# Side-chain replacements in a minibinder against ribosomal protein uL11

The target is large ribosomal subunit protein uL11 from Boreoeutheria.

Target sequence: MPPKFDPNEIKVVYLRCTGGEVGATSALAPKIGPLGLSPKKVGDDIAKATGDWKGLRITVKLTIQNRQAQIEVVPSASALIIKALKEPPRDRKKQKNIKHSGNITFDEIVNIARQMRHRSLARELSGTIKEILGTAQSVGCNVDNRHPHDIIDDINSGAVECPAS

Starting binder sequence: GFLGLVKEVKLELTEDELVIEIFVDLSEFRFTRRNLRRLKREVEELADRLRREVAPGFYPEPDIILEIDREGGKALAVFFAERPDQ

All structures and binding effects described here are computational predictions, with no experimental measurements behind them.

Round 1. Val19 to Lys, in the binder's second strand, is predicted to give an improved binder. Valine has no steady contact with the target, whereas lysine forms a hydrogen bond to the backbone of target Tyr14. Its longer reach and ability to donate a hydrogen bond probably account for the gain. Binder Glu17 also comes to rest against target Arg16, and binder Arg33 bonds to the backbone of target Ala122. This variant becomes the current lead.

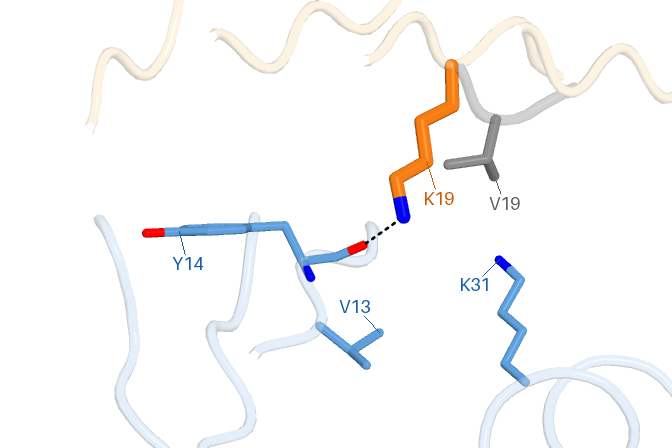
Binder Val19 to Lys near target Val13, Tyr14 and Lys31, with the old side chain in gray, the new one in orange and target residues in blue. Only one of the repeated predictions is pictured each time, with dashes for its possible hydrogen bonds; the discussion ignores those that don't recur across predictions.

Round 2. Asp63 to Glu, in a binder loop, leaves the predicted hold on the target about as it was. Both acids lie against target Ser76 and Ala77 and accept a hydrogen bond from the Ala77 backbone, although glutamate loses the bond to the Ser78 backbone. The site appears to tolerate either length. The current lead is unchanged.

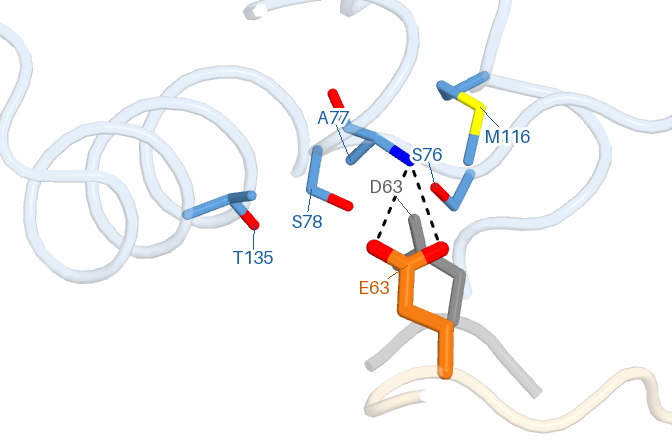
Binder Asp63 to Glu beside target Ser76, Ala77 and Ser78.

Round 3. With Arg37 to Leu in the first helix, and Ile65 to Val and Glu67 to Asp in the third strand, predicted affinity is similar to that of the current lead. Leu37 still touches target Leu121, giving up a hydrogen bond to its backbone but also removing a positive charge near target Arg123. Val65 keeps target Tyr14 and loses Thr59 and Val74. Asp67 retains the hydrogen bond to target Tyr14 without the salt bridge to Lys61. New contacts, including binder Leu76 against target Tyr14, may offset these losses. None of the replacements is kept.

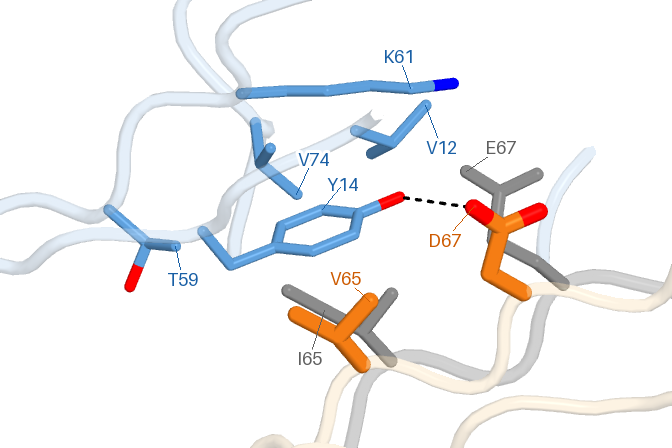
Binder Ile65 to Val and Glu67 to Asp, with target Tyr14, Thr59, Lys61 and Val74.

Round 4. Ile64 to Met yields an equivalent binder in the prediction. Neither side chain at this loop position makes lasting contact with the target, so exchanging one hydrophobic residue for another probably matters little. Ile64 stays.

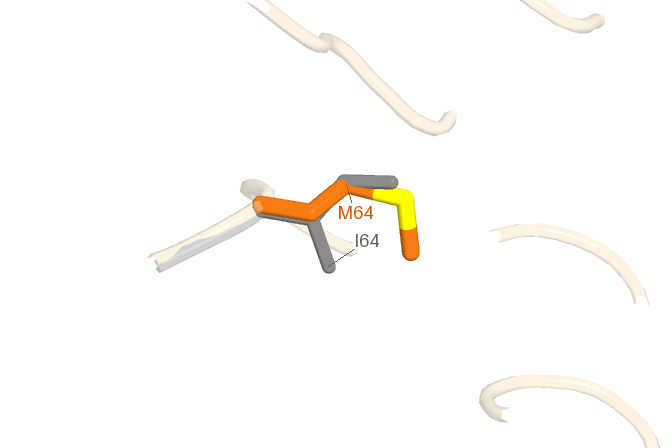
Binder Ile64 to Met, with no target residue near enough to be drawn.

Round 5. Leu36 to Phe, Phe80 to Asn and Glu82 to Tyr together leave the predicted hold far looser. The variant cannot be placed reliably on the target, so its contacts are unknown. In the current lead, helix residue Leu36 touches target Leu121. On the binder's fourth strand, Phe80 covers target Tyr14, Leu15 and Arg16, and Glu82 forms salt bridges with target Arg16 and Arg57. Losing both an aromatic surface and a complementary charge is a plausible cause, and the set is discarded.

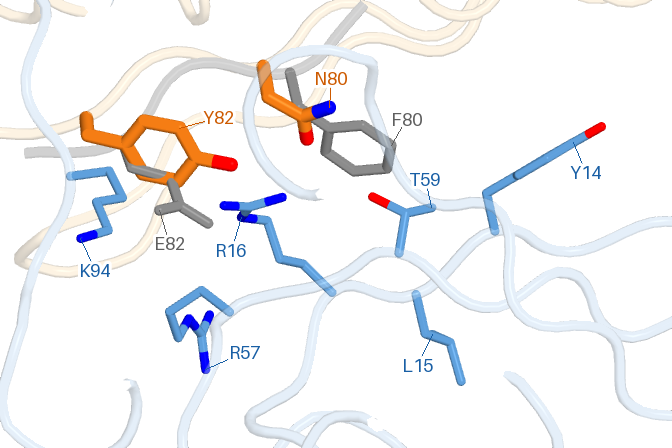
Binder Phe80 to Asn and Glu82 to Tyr, with target Tyr14, Leu15, Arg16 and Arg57.

Round 6. For Lys19 to Glu, Lys40 to Arg and Glu82 to Arg, computed affinity is lower. Glu19 trades the bond to the target Tyr14 backbone for a salt bridge with target Lys31, and Arg40, in the first helix, loses contact with target Leu121. Arg82 puts a positive charge beside target Arg57, where there had been attraction. Binder Glu61 and Asp63 form new salt bridges with target Arg57 and Arg16, respectively, but apparently do not compensate. The current lead stands.

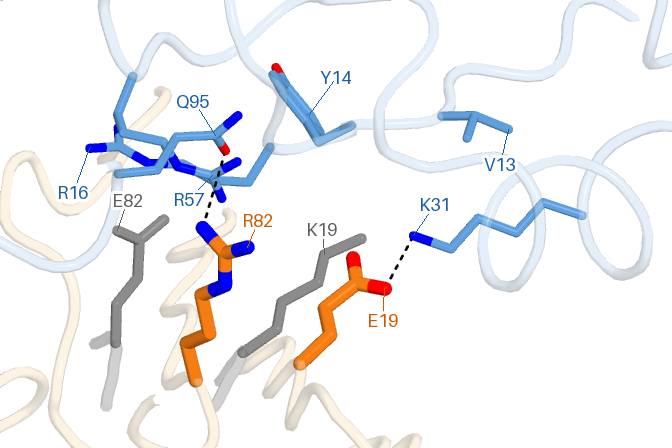
Binder Lys19 to Glu and Glu82 to Arg, with target Tyr14, Arg16, Lys31 and Arg57.

Round 7. Ile65 to Val on its own gives a binder predicted to match the current lead. As in round 3, the shorter side chain stays on target Tyr14 but no longer reaches Thr59 or Val74. Binder Glu67 gains a salt bridge to target Arg119, while binder Glu17 loses target Arg16 and Arg57. The extra reach of isoleucine seems dispensable, but valine offers no advantage and is not adopted.

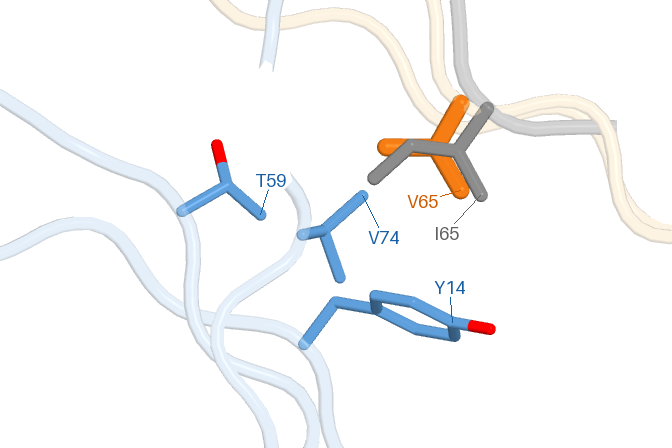
Binder Ile65 to Val, with target Tyr14, Thr59 and Val74.

Round 8. Leu36 to Arg, Glu67 to Leu and Phe80 to Asp greatly loosen the modelled hold. No dependable bound arrangement emerges. Charges now replace the hydrophobic side chains that met target Leu121 and Tyr14 to Arg16, while leucine cannot supply the hydrogen bond to target Tyr14 or the salt bridge to Lys61 that Glu67 made. Any of these mismatches could contribute, and all are dropped.

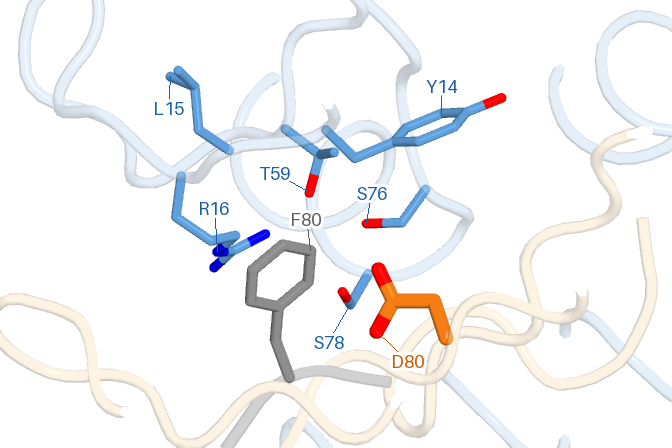
Binder Phe80 to Asp, laid onto the earlier design's pose, with target Tyr14, Leu15, Arg16 and Thr59.

Round 9. With Glu12 to Met, Glu67 to Phe and Glu82 to Thr, predicted affinity is much lower. Position 12, in the binder's first strand, only grazes target Lys31 before and after. Phe67 lies against target Tyr14 and Val74, but the hydrogen bond to Tyr14 and the salt bridge to Lys61 are gone. Thr82 hardly reaches target Arg57 and makes no salt bridge. The removal of acids facing basic target residues is the likeliest explanation. The current lead is retained.

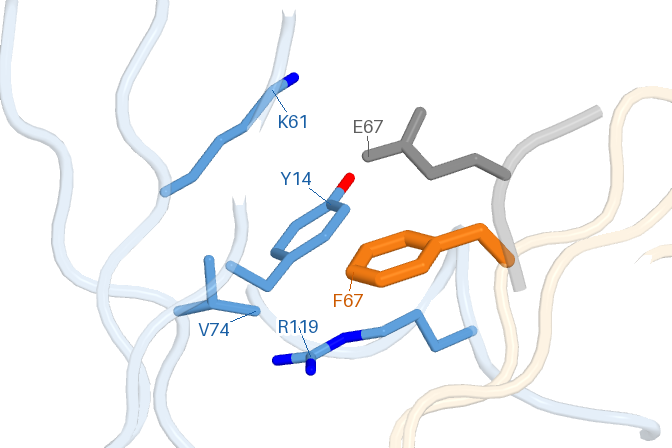
Binder Glu67 to Phe, with target Tyr14, Lys61, Val74 and Arg119.

Round 10. Leu36 to Phe alone is predicted to impair the binder. Phenylalanine touches target Leu121 as leucine does, but neighboring binder Arg37 loses that residue, and binder Arg33 loses its bond to target Ala122. The bulkier ring may prevent the helix from seating as before. The decline is smaller than in round 5, suggesting that the replacements at 80 or 82 added to the loss there. Phe36 is not kept.

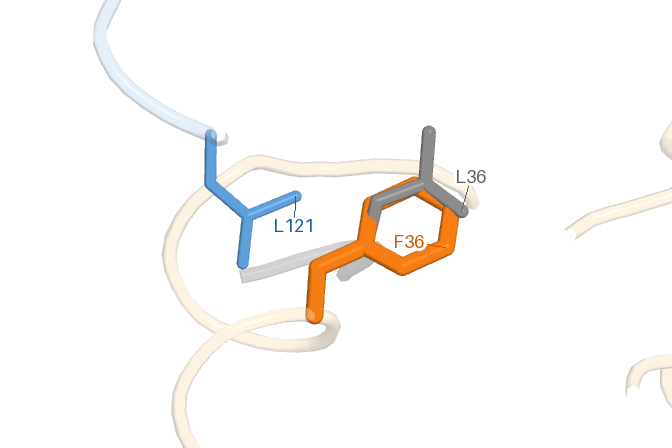
Binder Leu36 to Phe beside target Leu121.

Round 11. Asp63 to Ile, Val78 to Ala and Glu82 to Asp leave the expected hold much weaker, and the binder's placement becomes uncertain. The isoleucine side chain cannot accept the hydrogen bonds that Asp63 took from the backbone of target Ala77 and Ser78. On the binder's fourth strand, Ala78 offers less surface to target Tyr14, and Asp82 keeps its charge with less reach toward target Arg16 and Arg57. These effects cannot be separated, and the variant is set aside.

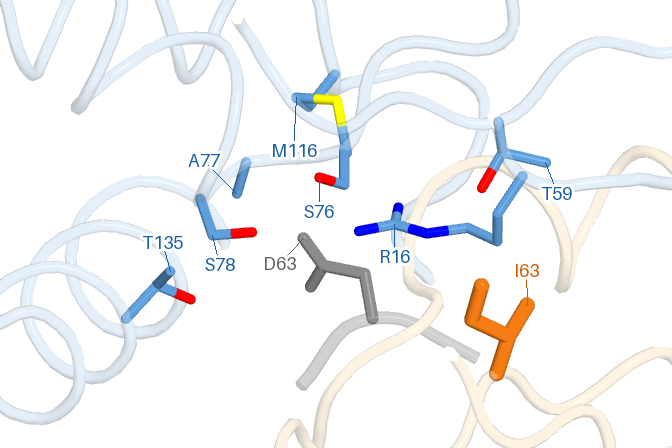
Binder Asp63 to Ile, laid onto the earlier design's pose, with target Ser76, Ala77 and Ser78.

Round 12. For Glu17 to Lys, Leu36 to Asn and Asp63 to Ser, computed affinity falls far below that of the current lead. Again, no reliable complex is obtained. Lys17 reverses a second-strand charge that paired with target Arg57, and Asn36 puts a polar group where leucine met target Leu121. Ser63 is shorter than aspartate and uncharged, so it may be a poorer partner for the backbone at the start of the target helix containing Ala77 and Ser78. None is carried forward.

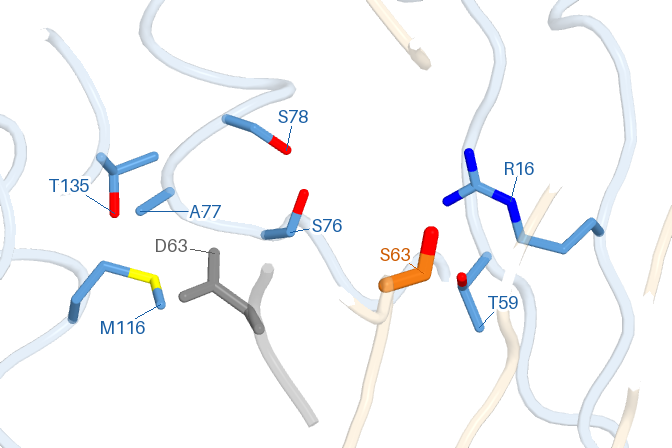
Binder Asp63 to Ser, laid onto the earlier design's pose, with target Ser76, Ala77 and Ser78.

Round 13. Lys19 to Arg, Asp63 to Phe and Glu82 to Gln give a severely impaired binder in the prediction. Arg19 preserves the bond to the target Tyr14 backbone but lies near the like charge of target Lys31, and Gln82 loses the salt bridges. Phe63 gives up the bonds to target Ala77 and Ser78 and settles among target Ala77, Met116, Arg119, Ser120, Glu131 and Ile132. The binder shifts, and its Leu36 and Arg37 leave target Leu121. The ring's broad new contact evidently does not repay the losses, and the current lead remains.

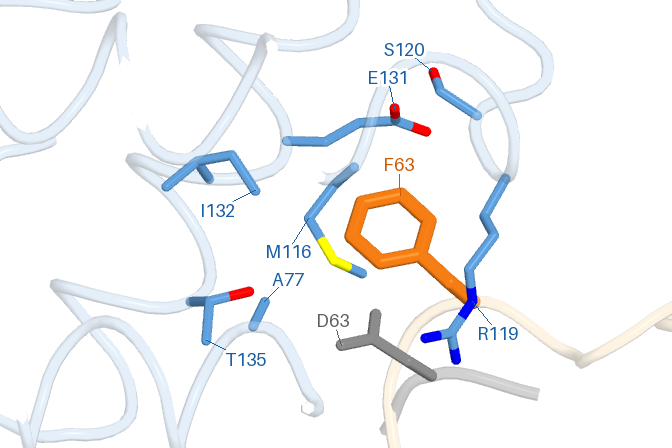
Binder Asp63 to Phe among target Ala77, Met116, Arg119, Ser120, Glu131 and Ile132.

Round 14. Glu17 to Lys alone leaves the predicted hold far looser. Glutamate rests on target Arg16 and pairs with Arg57, whereas lysine brings a like charge close to Arg57. Binder Glu82 also loses its salt bridge to target Arg16. This isolated reversal points to a need for negative charge at this basic patch, and it could explain much of round 12. Glu17 stays.

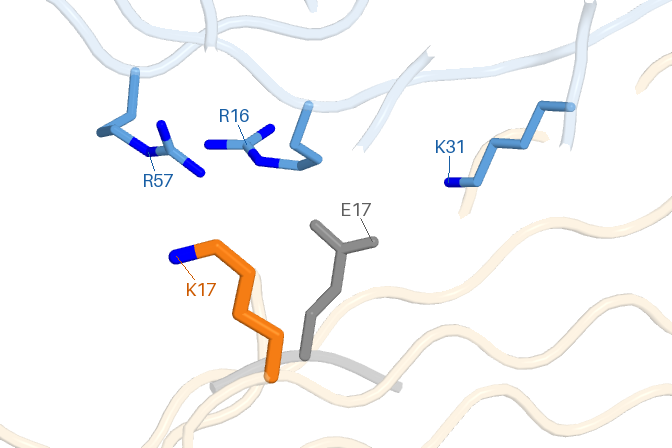
Binder Glu17 to Lys, with target Arg16, Lys31 and Arg57.

Round 15. With Glu12 to Asp, Leu36 to Gly and Asp63 to Glu, predicted affinity is higher. Asp12 has no steady target contact, and Gly36 only brushes target Leu121. The binder shifts so that its Leu39 and Leu66 meet Leu121 instead. Glu63 hydrogen bonds to target Ser76 and Ser78, including the Ser78 backbone, and binder Glu17 exchanges target Arg57 for Lys31. Removing bulk at 36 may allow this new seating. However, Glu63 alone made little difference in round 2 and the other replacements are not tested singly, so the credit belongs to the combination. All three enter the current lead.

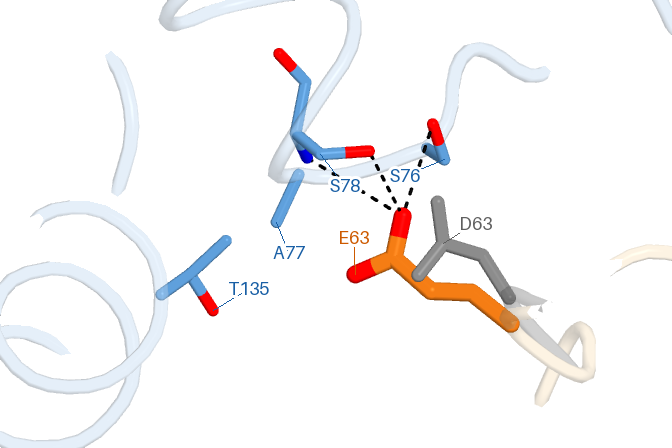
Binder Asp63 to Glu, with the old binder laid onto the new pose, beside target Ser76, Ala77, Ser78 and Thr135.

Round 16. Glu21 to Leu, Glu63 to Leu and Ile68 to Gln produce a binder predicted to be far weaker. Position 21, in the binder's second strand, gives up only a marginal contact with target Tyr14. Leu63 loses the hydrogen bonds to target Ser76 and Ser78. In the binder's third strand, Ile68 lies against target His118, Arg119 and Leu121 and makes a main-chain hydrogen bond with His118, while Gln68 retains only a glancing contact with Leu121. The losses at 63 and 68 probably dominate, and the current lead is kept.

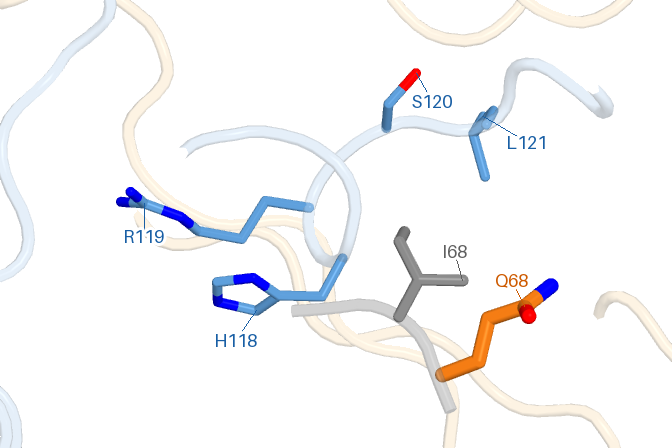
Binder Ile68 to Gln, with target His118, Arg119, Ser120 and Leu121.

Round 17. Lys19 to Tyr loosens the modelled hold relative to the current lead. Tyrosine rests against target Tyr14 but does not reproduce the hydrogen bond to its backbone, and binder Glu17 loses contact with target Arg16. In line with round 1, the polar bond appears more useful here than aromatic contact. Lys19 stays.

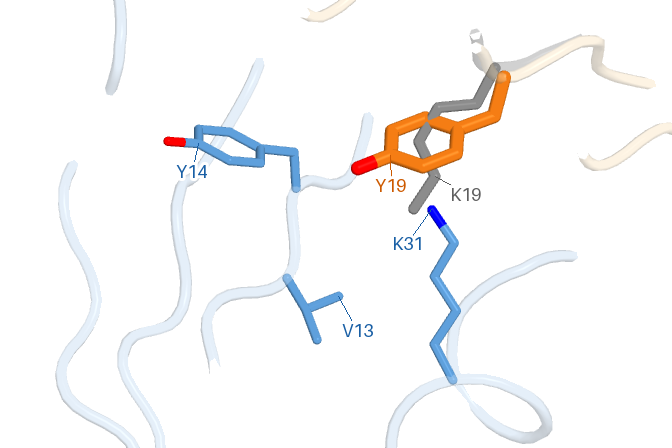
Binder Lys19 to Tyr, with target Val13, Tyr14 and Lys31.

The best design overall is that of round 15, which differs from the start by Glu12 to Asp, Val19 to Lys, Leu36 to Gly and Asp63 to Glu. It is predicted to bind far better than the starting design, with a confidently modelled interface.

Final binder sequence: GFLGLVKEVKLDLTEDELKIEIFVDLSEFRFTRRNGRRLKREVEELADRLRREVAPGFYPEPEIILEIDREGGKALAVFFAERPDQ

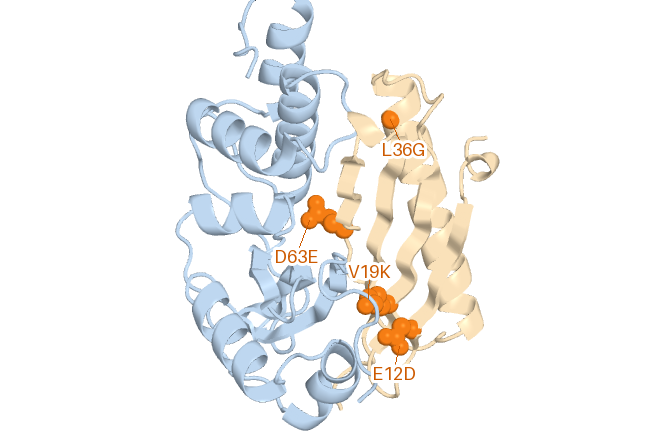
The whole final complex, with the target in pale blue, the binder in pale orange and side chains that differ from the start as orange spheres.

The predictions favor a binder that covers the target's strand surface around Tyr14 with hydrophobic side chains. Phe80 spans target Tyr14 to Arg16 and Thr59, supported by Leu76 and Val78 on Tyr14 and by Ile65 on Thr59 and Val74, with valine tolerated at 65 in the earlier pose. Binder Lys19 adds a hydrogen bond to the target Tyr14 backbone, and is preferred to valine or tyrosine.

Around this surface, the predictions favor acids. Binder Glu17 pairs with target Lys31, Glu61 with Arg16, Glu82 with Arg16 and Arg57, and Glu67 with Lys61 and Arg119, while also bonding to Tyr14. Binder position 63 suits an acid that can accept hydrogen bonds around target Ser76 to Ser78. The target loop from His118 to Leu121 is best met by hydrophobic residues, here binder Phe31, Leu39, Leu66 and Ile68, with glycine at 36 in the favored combination.

The clearest things to avoid are a positive charge at binder position 17, a bulky ring at 36 and loss of the hydrogen bond from 19. The predictions also disfavor polar residues at 68 or 80, removal of the acid at 63 or 67, and replacement of Glu82, although these changes appear only in combinations and their individual costs remain uncertain.